The target was thiamine-phosphate synthase from Acetobacteraceae, with this sequence: MTGIGRFYPIAGTAEEVERVAALGARFIQLRFKSTDRAHIVEEVSRALASCRHYHAQLVVNDHWEVALEQGASYIHLGQEDLETADLTRIRRGGLKLGVSTHSHEELNKALAVKPDYVALGPIWETTLKVMPWKPQGLERVREWATLIDPLPLVAIGGVTLARCRSCLEAGAHSVAVVSDIFRHSDLEGQTRKWQQALGEVS

The starting design was an 83-residue minibinder: MTKEELKRFFLEGAREAYKLYQAARASDDEELERRFFELMNEYFRTLDEVEDAGEDDLDTAAIELLLAVYREFVRLRRERRRR

Here is the predicted structure of the unmutated complex.
Amino acid sequence: MTGIGRFYPIAGTAEEVERVAALGARFIQLRFKSTDRAHIVEEVSRALASCRHYHAQLVVNDHWEVALEQGASYIHLGQEDLETADLTRIRRGGLKLGVSTHSHEELNKALAVKPDYVALGPIWETTLKVMPWKPQGLERVREWATLIDPLPLVAIGGVTLARCRSCLEAGAHSVAVVSDIFRHSDLEGQTRKWQQALGEVS
Amino acid sequence: MTKEELKRFFLEGAREAYKLYQAARASDDEELERRFFELMNEYFRTLDEVEDAGEDDLDTAAIELLLAVYREFVRLRRERRRR
Repeated sequence: MTGIGRFYPIAGTAEEVERVAALGARFIQLRFKSTDRAHIVEEVSRALASCRHYHAQLVVNDHWEVALEQGASYIHLGQEDLETADLTRIRRGGLKLGVSTHSHEELNKALAVKPDYVALGPIWETTLKVMPWKPQGLERVREWATLIDPLPLVAIGGVTLARCRSCLEAGAHSVAVVSDIFRHSDLEGQTRKWQQALGEVS
Repeated sequence: MTKEELKRFFLEGAREAYKLYQAARASDDEELERRFFELMNEYFRTLDEVEDAGEDDLDTAAIELLLAVYREFVRLRRERRRR
């Protein structure tokens, strides 16, 4: 069974999921922002088919009901979504769960729901303007890794190619990436560089 | 105890509480699972207080809280072994 890998691209569309899966990414999140359920179902279905074809693990962000209906096996929830999701249905449905954290309070809440991994971020300053979050830094990566061992830790937020190995060295099991790959003019080349830097050759 | 020494102590305690929580969960002991999780929460809360404190604000009250949390940890660990 393919577990969480060191390289964790977070794609915004099913097309992007397919592109990195074809390049050998084995653990890929679909983070598709929409309020149109039909579009969400279509994107999740396409991403899931691509991941099955390339033998990659799909993680569906937020849309846990669609994930259940489409036969996905892994979801990711932020703190707000964690408060509103039906965790009993999620667990009964056999979904593995990743949870975002930004503080000790949030880590406590995440651990209470018995997740399959915890994410910590942002590690560095990021251009994503979801909320004003203070950068955590590598010392917090070391702290989280120590606290939750052997539960996998994902480092996310502001991670570039030059920085990604430092997250592993600090104790993260996995390094997630968004813009440094998906906004790069050479997506294929950048993906291969990330895989090489993290020791995940396709 | 310096601020860094207190932070390290509470971090180690939180890690041990989490390990015991995981063991209780693996054995389906819901009562012990809940109690170890509550202990872990106390270590996390205390760690936040230590991180926010100035070096000169660490005092007898902080040490007494640390000892109270530690005594509860020892009690819960002893209870785990009896089961």

All structures and binding outcomes described here were predicted by a model, not measured.

The first trial was Asn41Ser, in the binder's second helix, where asparagine lay against the target's Asn108 and hydrogen-bonded to it. The mutation was predicted to stabilize the complex. Serine kept the hydrogen bond with less bulk, which suggested that this spot suited a small polar residue. This design became the template, the running best on which further mutations were made.

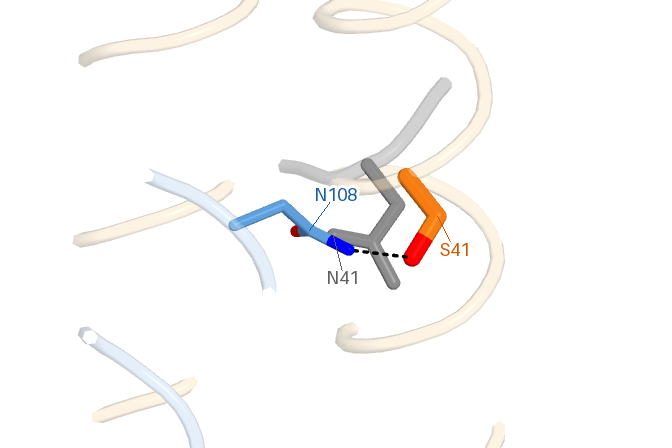
Asn41Ser beside target Asn108, with the old side chain gray, the new one orange and the target blue. In every panel, a dashed line is a polar contact in that particular model; only those that persist from model to model count as bonds in the text.

Next came Phe44Thr, Leu47Tyr and Glu51Tyr. Phe44 touched the target's His104, Leu107, Asn108, Leu111 and Leu147, Leu47 met target His104, and Glu51 formed a salt bridge with target Arg140. By the model, binding was about as likely as before, so the template stayed. Thr44 and Tyr47 hydrogen-bonded to target Asn108 and Glu143 respectively, perhaps offsetting the lost leucine contacts and salt bridge.

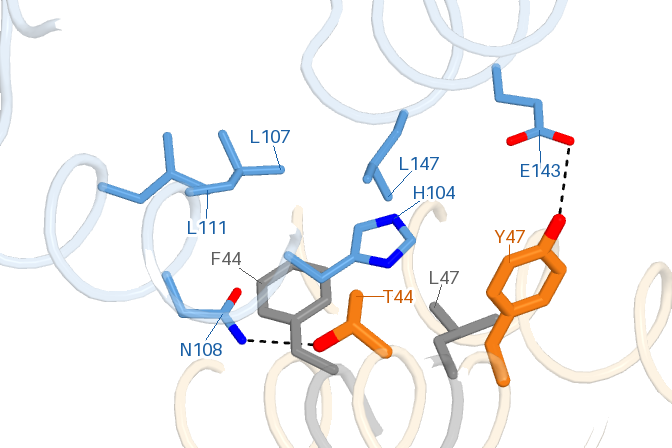
Phe44Thr and Leu47Tyr among target His104, Leu107, Asn108, Leu111, Glu143 and Leu147.

The third trial combined Leu11Val, Gln22Arg and Leu39Val. Of the old residues, only Leu11 steadily touched the target, at Glu143. The model made this design more likely to bind, and it became the template. Val11 rested on target Glu143, Thr146 and Leu147, while Arg22 reached the target's Pro150 and hydrogen-bonded to its Asp149 backbone. Either could have helped, though neither was tested alone. Val39 made no lasting contact.

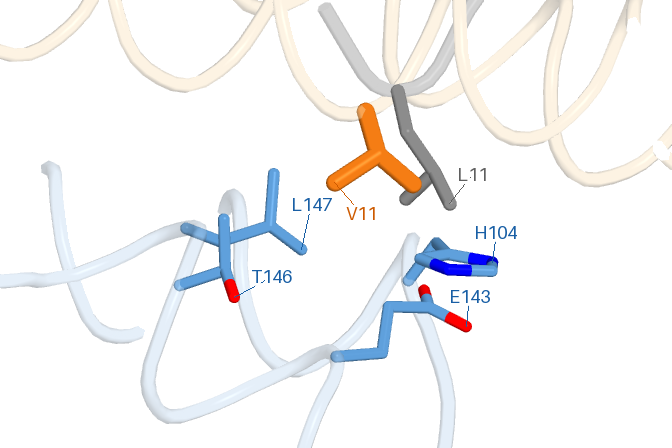
Leu11Val with target His104, Glu143, Thr146 and Leu147.

Arg25Glu reversed a positive charge that lay against the target's likewise positive Lys114. Predicted stability was essentially unchanged, and the template kept arginine. Glu25 formed a salt bridge with that lysine, but binder Arg22 lost its backbone hydrogen bond, possibly cancelling the benefit.

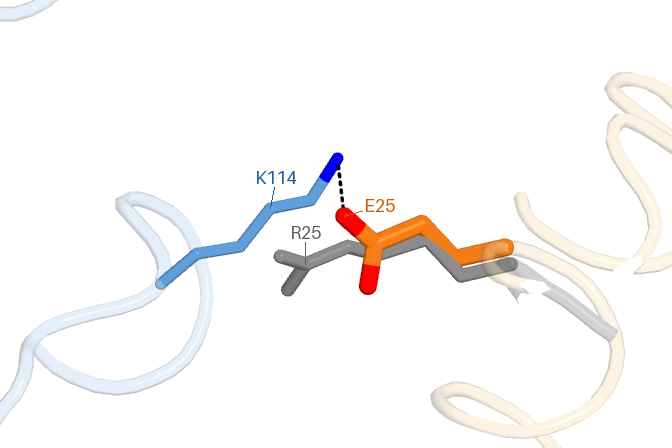
Arg25Glu beside target Lys114.

Phe37Ile, Met40Trp and Ser41Tyr replaced residues that touched the target's Ala112, Leu111 and Asn108, respectively. Together they were predicted to destabilize the complex greatly, and were dropped. The model could not place the binder with confidence, so crowding by the two large new rings was only a plausible guess.

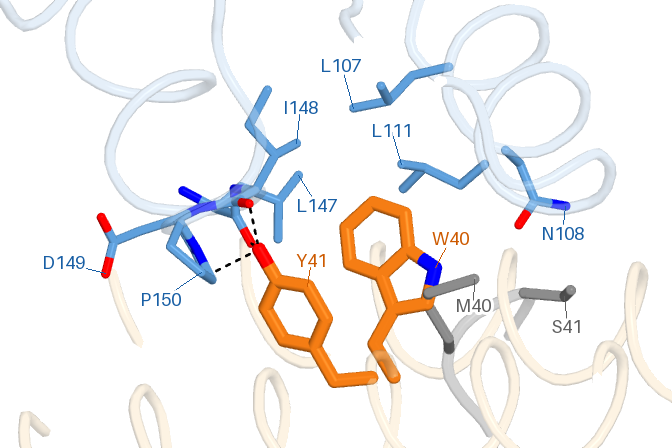
Met40Trp and Ser41Tyr near target Leu107, Asn108, Leu111 and Leu147.

Ser41His changed only the serine bonded to the target's Asn108. This design was less likely to bind, by the model, so serine stayed. Histidine still made a hydrogen bond to that residue, which pointed to size as the likelier problem.

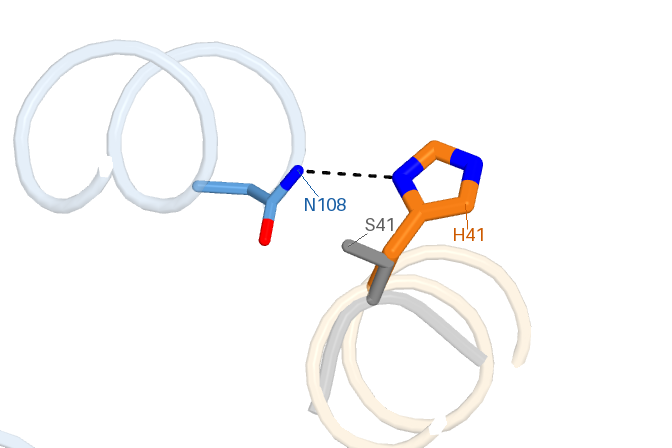
Ser41His beside target Asn108.

Phe37Tyr added a hydroxyl to the ring resting on the target's Ala112. The predicted chance of binding hardly moved, and the template stood. Tyrosine hydrogen-bonded to the side chain and backbone of target Asn108, but such bonds may only have repaid the cost of displacing water.

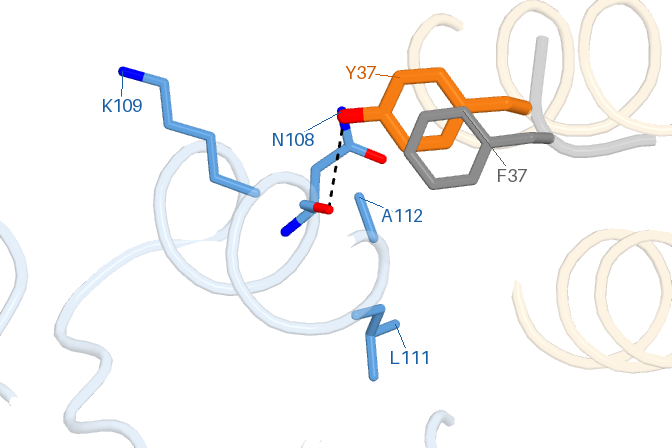
Phe37Tyr with target Asn108, Lys109, Leu111 and Ala112.

The eighth trial joined Phe37Tyr with Ala14Gly, Thr46Gln and Glu51Asp. Phe37 sat on target Ala112, Ala14 grazed target Leu147, Thr46 had no regular partner, and Glu51 paired with target Arg140. The set was predicted to stabilize the complex, and all four entered the template. Tyr37 hydrogen-bonded to target Asn108, and Asp51 kept the salt bridge. Elsewhere, the binder's Lys7, Leu47 and Asp48 gained contacts with the target's Glu143, Leu147 and His104 backbone, respectively. Since tyrosine alone had been neutral, the gain probably needed the other mutations, whose shorter residues at 14 and 51 may have let the helices settle closer.

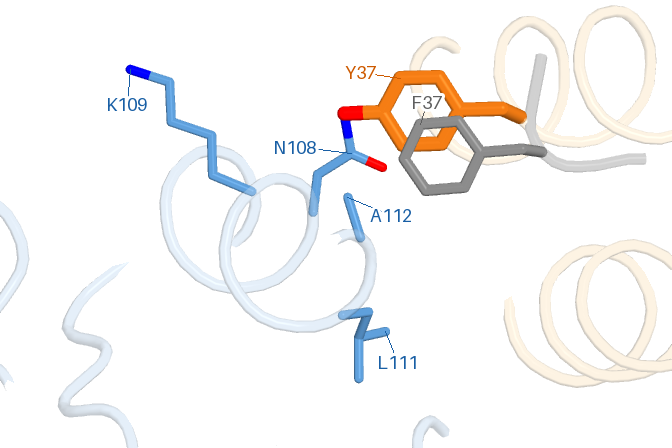
Phe37Tyr near target Asn108, Lys109, Leu111 and Ala112.

Asp28Gly, in a loop, came with Thr60Glu and Ala61Glu in the third helix, all at positions without steady target contact. The model found binding about equally likely, and none was kept. The new residues did not engage the target either.

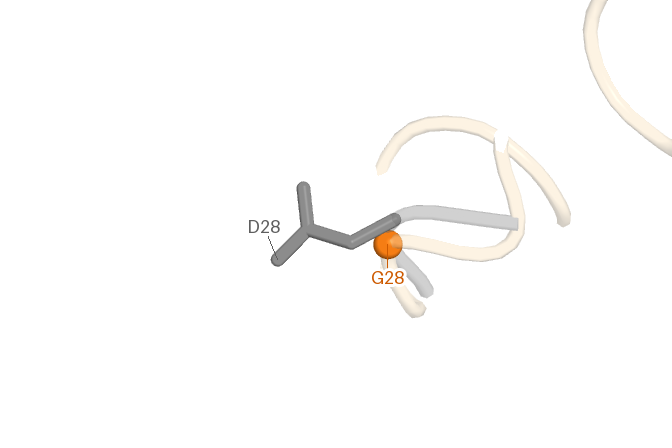
Asp28Gly, with no target residue close enough to draw.

Lys7Arg, Arg15Glu and Asp48Gln followed. Lys7 had paired with target Glu143, Arg15 had touched target Thr146 and paired with its Asp149, and Asp48 had hydrogen-bonded to the target's His104 side chain and the backbone of His104 and Glu105. By the model, the result was far less likely to bind, and it was discarded. No reliable arrangement emerged, but putting glutamate near the target's Asp149 could have turned attraction into repulsion, and removing the charge at 48 may have added to the cost.

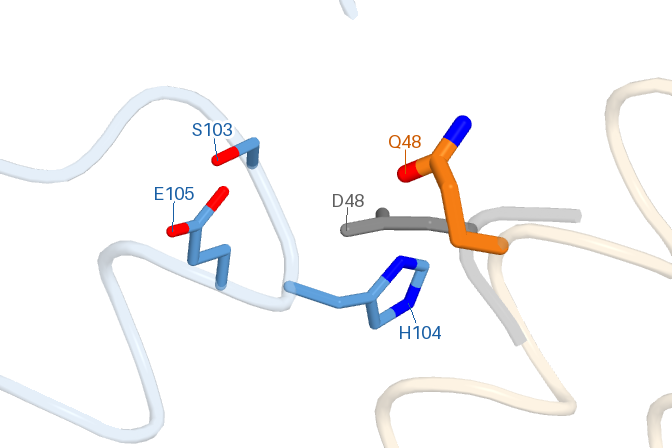
Asp48Gln with target Ser103, His104 and Glu105.

Leu47Phe enlarged a residue touching the target's His104 and Leu147. It was predicted to destabilize the complex, so leucine remained. The ring met target His104 and Glu143, while binder Met40 and Phe44 lost target Leu111 and binder Lys7 lost its salt bridge. With Phe44 still beside it, the added ring seemed to shift the binder's seating.

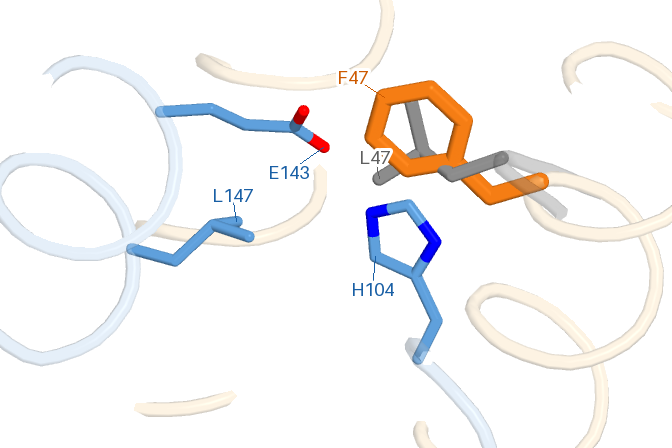
Leu47Phe among target His104, Glu143 and Leu147.

Glu16Arg reversed a first-helix charge that had no steady partner on the target. Predicted stability stayed level, and the template was retained. Arginine found no partner either, which probably explained the indifference.

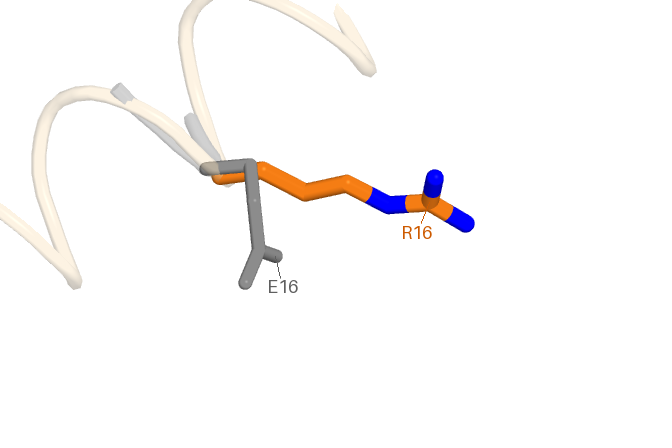
Glu16Arg, with no target residue within drawing range.

The thirteenth trial made Tyr21Ala, Ser41Phe and Asp51Tyr. Tyr21 had brushed the target's Leu111 and Ala112, Ser41 had bonded to its Asn108, and Asp51 had paired with its Arg140. The model rated binding much less likely, and the set was rejected. Phe41 lay on target Asn108 and Ala112, and Tyr51 on target His104, Arg140 and Glu143, but the salt bridges from binder positions 7 and 51 disappeared, as did Tyr37's hydrogen bond. Bulk at 41 was again a suspect, though not an isolated one.

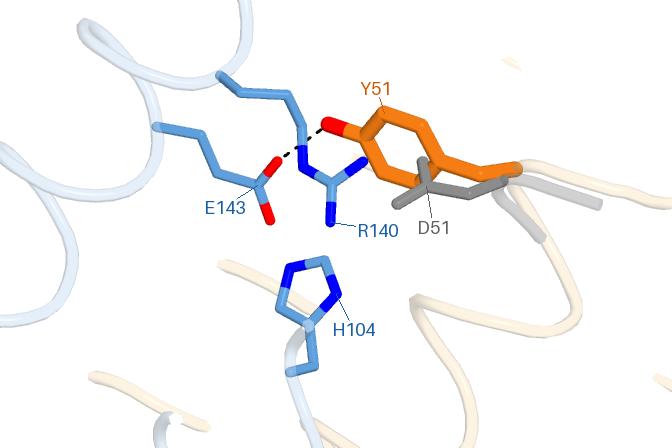
Asp51Tyr with target His104, Arg140 and Glu143.

Val11Glu, Arg25Trp and Asp48Glu were tried together. Val11 had touched target Glu143, Thr146 and Leu147, Arg25 target Ala112 and Lys114, and Asp48 target His104 and Glu105. The complex was predicted to be about as stable, leaving the template in place. Glu11 paired with target Arg142 but sat near its Glu139 and Glu143, Trp25 lay on target Lys114, and Glu48 held target His104 while reaching its Arg140. New attractions and repulsions may have balanced.

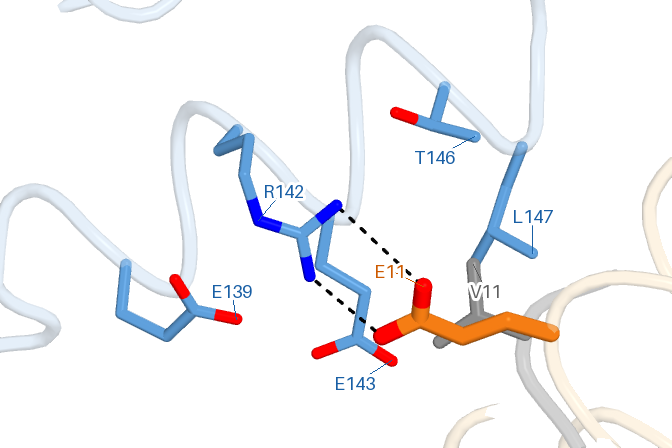
Val11Glu among target Glu139, Arg142, Glu143, Thr146 and Leu147.

Met40Ile altered a residue leaning on the target's Leu111. The prediction was a less stable complex, and methionine stayed. Isoleucine lost that contact and only skimmed target Asn108, probably because its shorter, branched chain lacked methionine's reach.

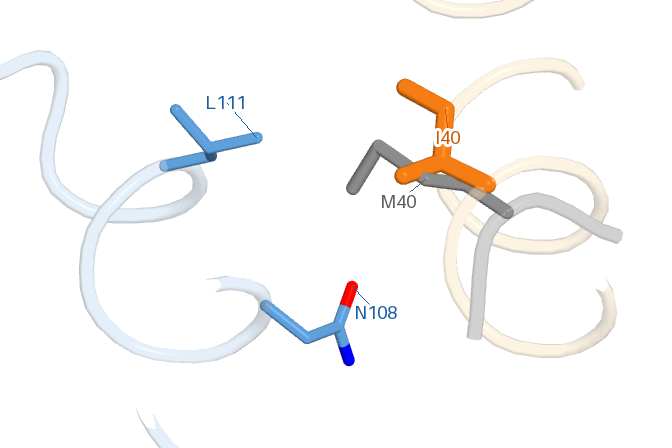
Met40Ile near target Asn108 and Leu111.

Leu32Phe, Leu58Val and Arg80Phe fell in the second helix, a loop and the third helix, where none of the old residues steadily met the target. By the model, this design was more likely to bind, and it became the template. The new residues made no lasting target contacts either, so the interface did not explain the gain.

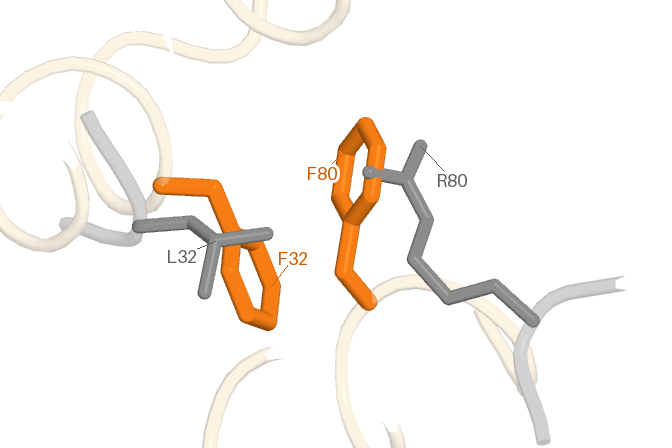
Leu32Phe and Arg80Phe, with no target residue near enough to show.

Arg22Trp replaced the arginine hydrogen-bonded to the target's Asp149 backbone. It was predicted to destabilize the complex sharply and was not kept. Tryptophan lay against target Lys114 instead, and the binder's Met40 and Leu47 lost target Leu111 and Leu147. Arginine's long, hydrogen-donating side chain had apparently helped hold the binder in position.

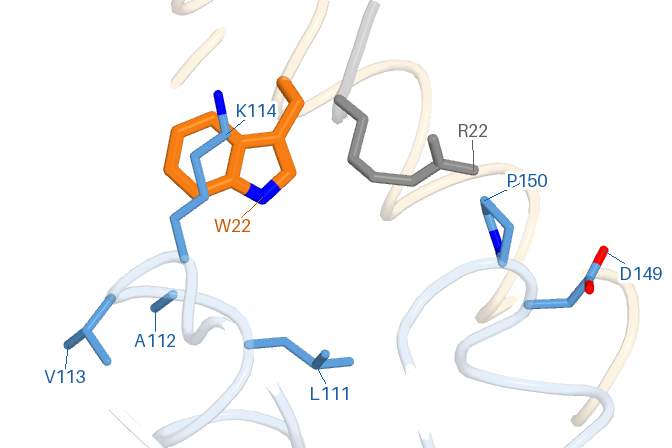
Arg22Trp near target Lys114, Asp149 and Pro150.

Arg22Met, Tyr37Leu and Phe44Leu changed that same arginine, the tyrosine bonded to target Asn108, and the ring covering the target's leucines. Binding became less likely, by the model, and the template held. Met22 touched target Pro150 and Leu37 target Ala112, both without hydrogen bonds, while Leu44 fell short of target Leu111. Any of these losses could have contributed.

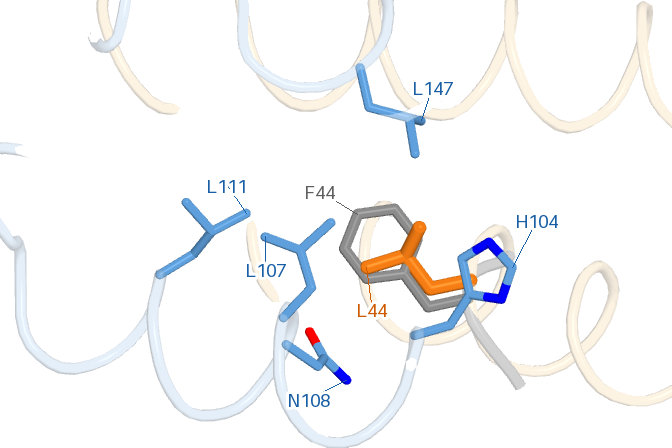
Phe44Leu among target His104, Leu107, Asn108, Leu111 and Leu147.

The best design overall came from the sixteenth trial and was, by the model, far more likely to bind than the start. It carried Leu11Val, Ala14Gly, Gln22Arg, Leu32Phe, Phe37Tyr, Leu39Val, Asn41Ser, Thr46Gln, Glu51Asp, Leu58Val and Arg80Phe: MTKEELKRFFVEGGREAYKLYRAARASDDEEFERRFYEVMSEYFRQLDEVDDAGEDDVDTAAIELLLAVYREFVRLRREFRRR

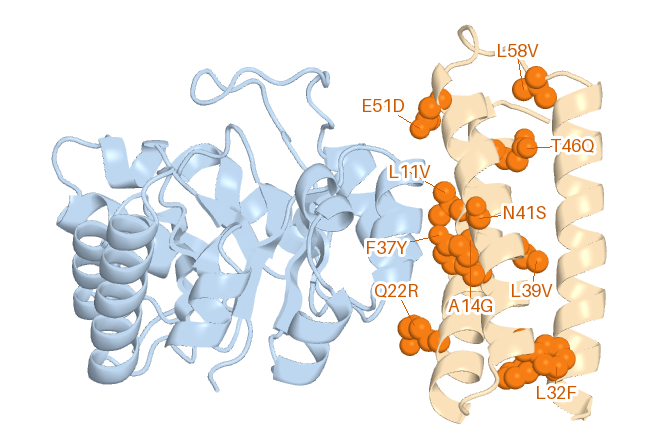
The final complex, with the target pale blue, the binder pale orange and the side chains that differ from the start as orange spheres.

For this target, the predictions favored a hydrophobic center, with the binder's Val11, Tyr18, Met40, Phe44 and Leu47 covering the target's Leu107, Leu111, Leu147 and Ile148. Position 40 did best with a long, flexible chain, and 41 with a small hydrogen-bonding one facing target Asn108, while 37 accepted phenylalanine or tyrosine. Around that center, they favored arginine at 22 for the target's Asp149 backbone and, less certainly, arginine at 15 and acidic residues at 48 and 51 for target His104 and Arg140. They weighed against bulk at 41, isoleucine at 40, phenylalanine at 47 beside Phe44, and especially tryptophan at 22.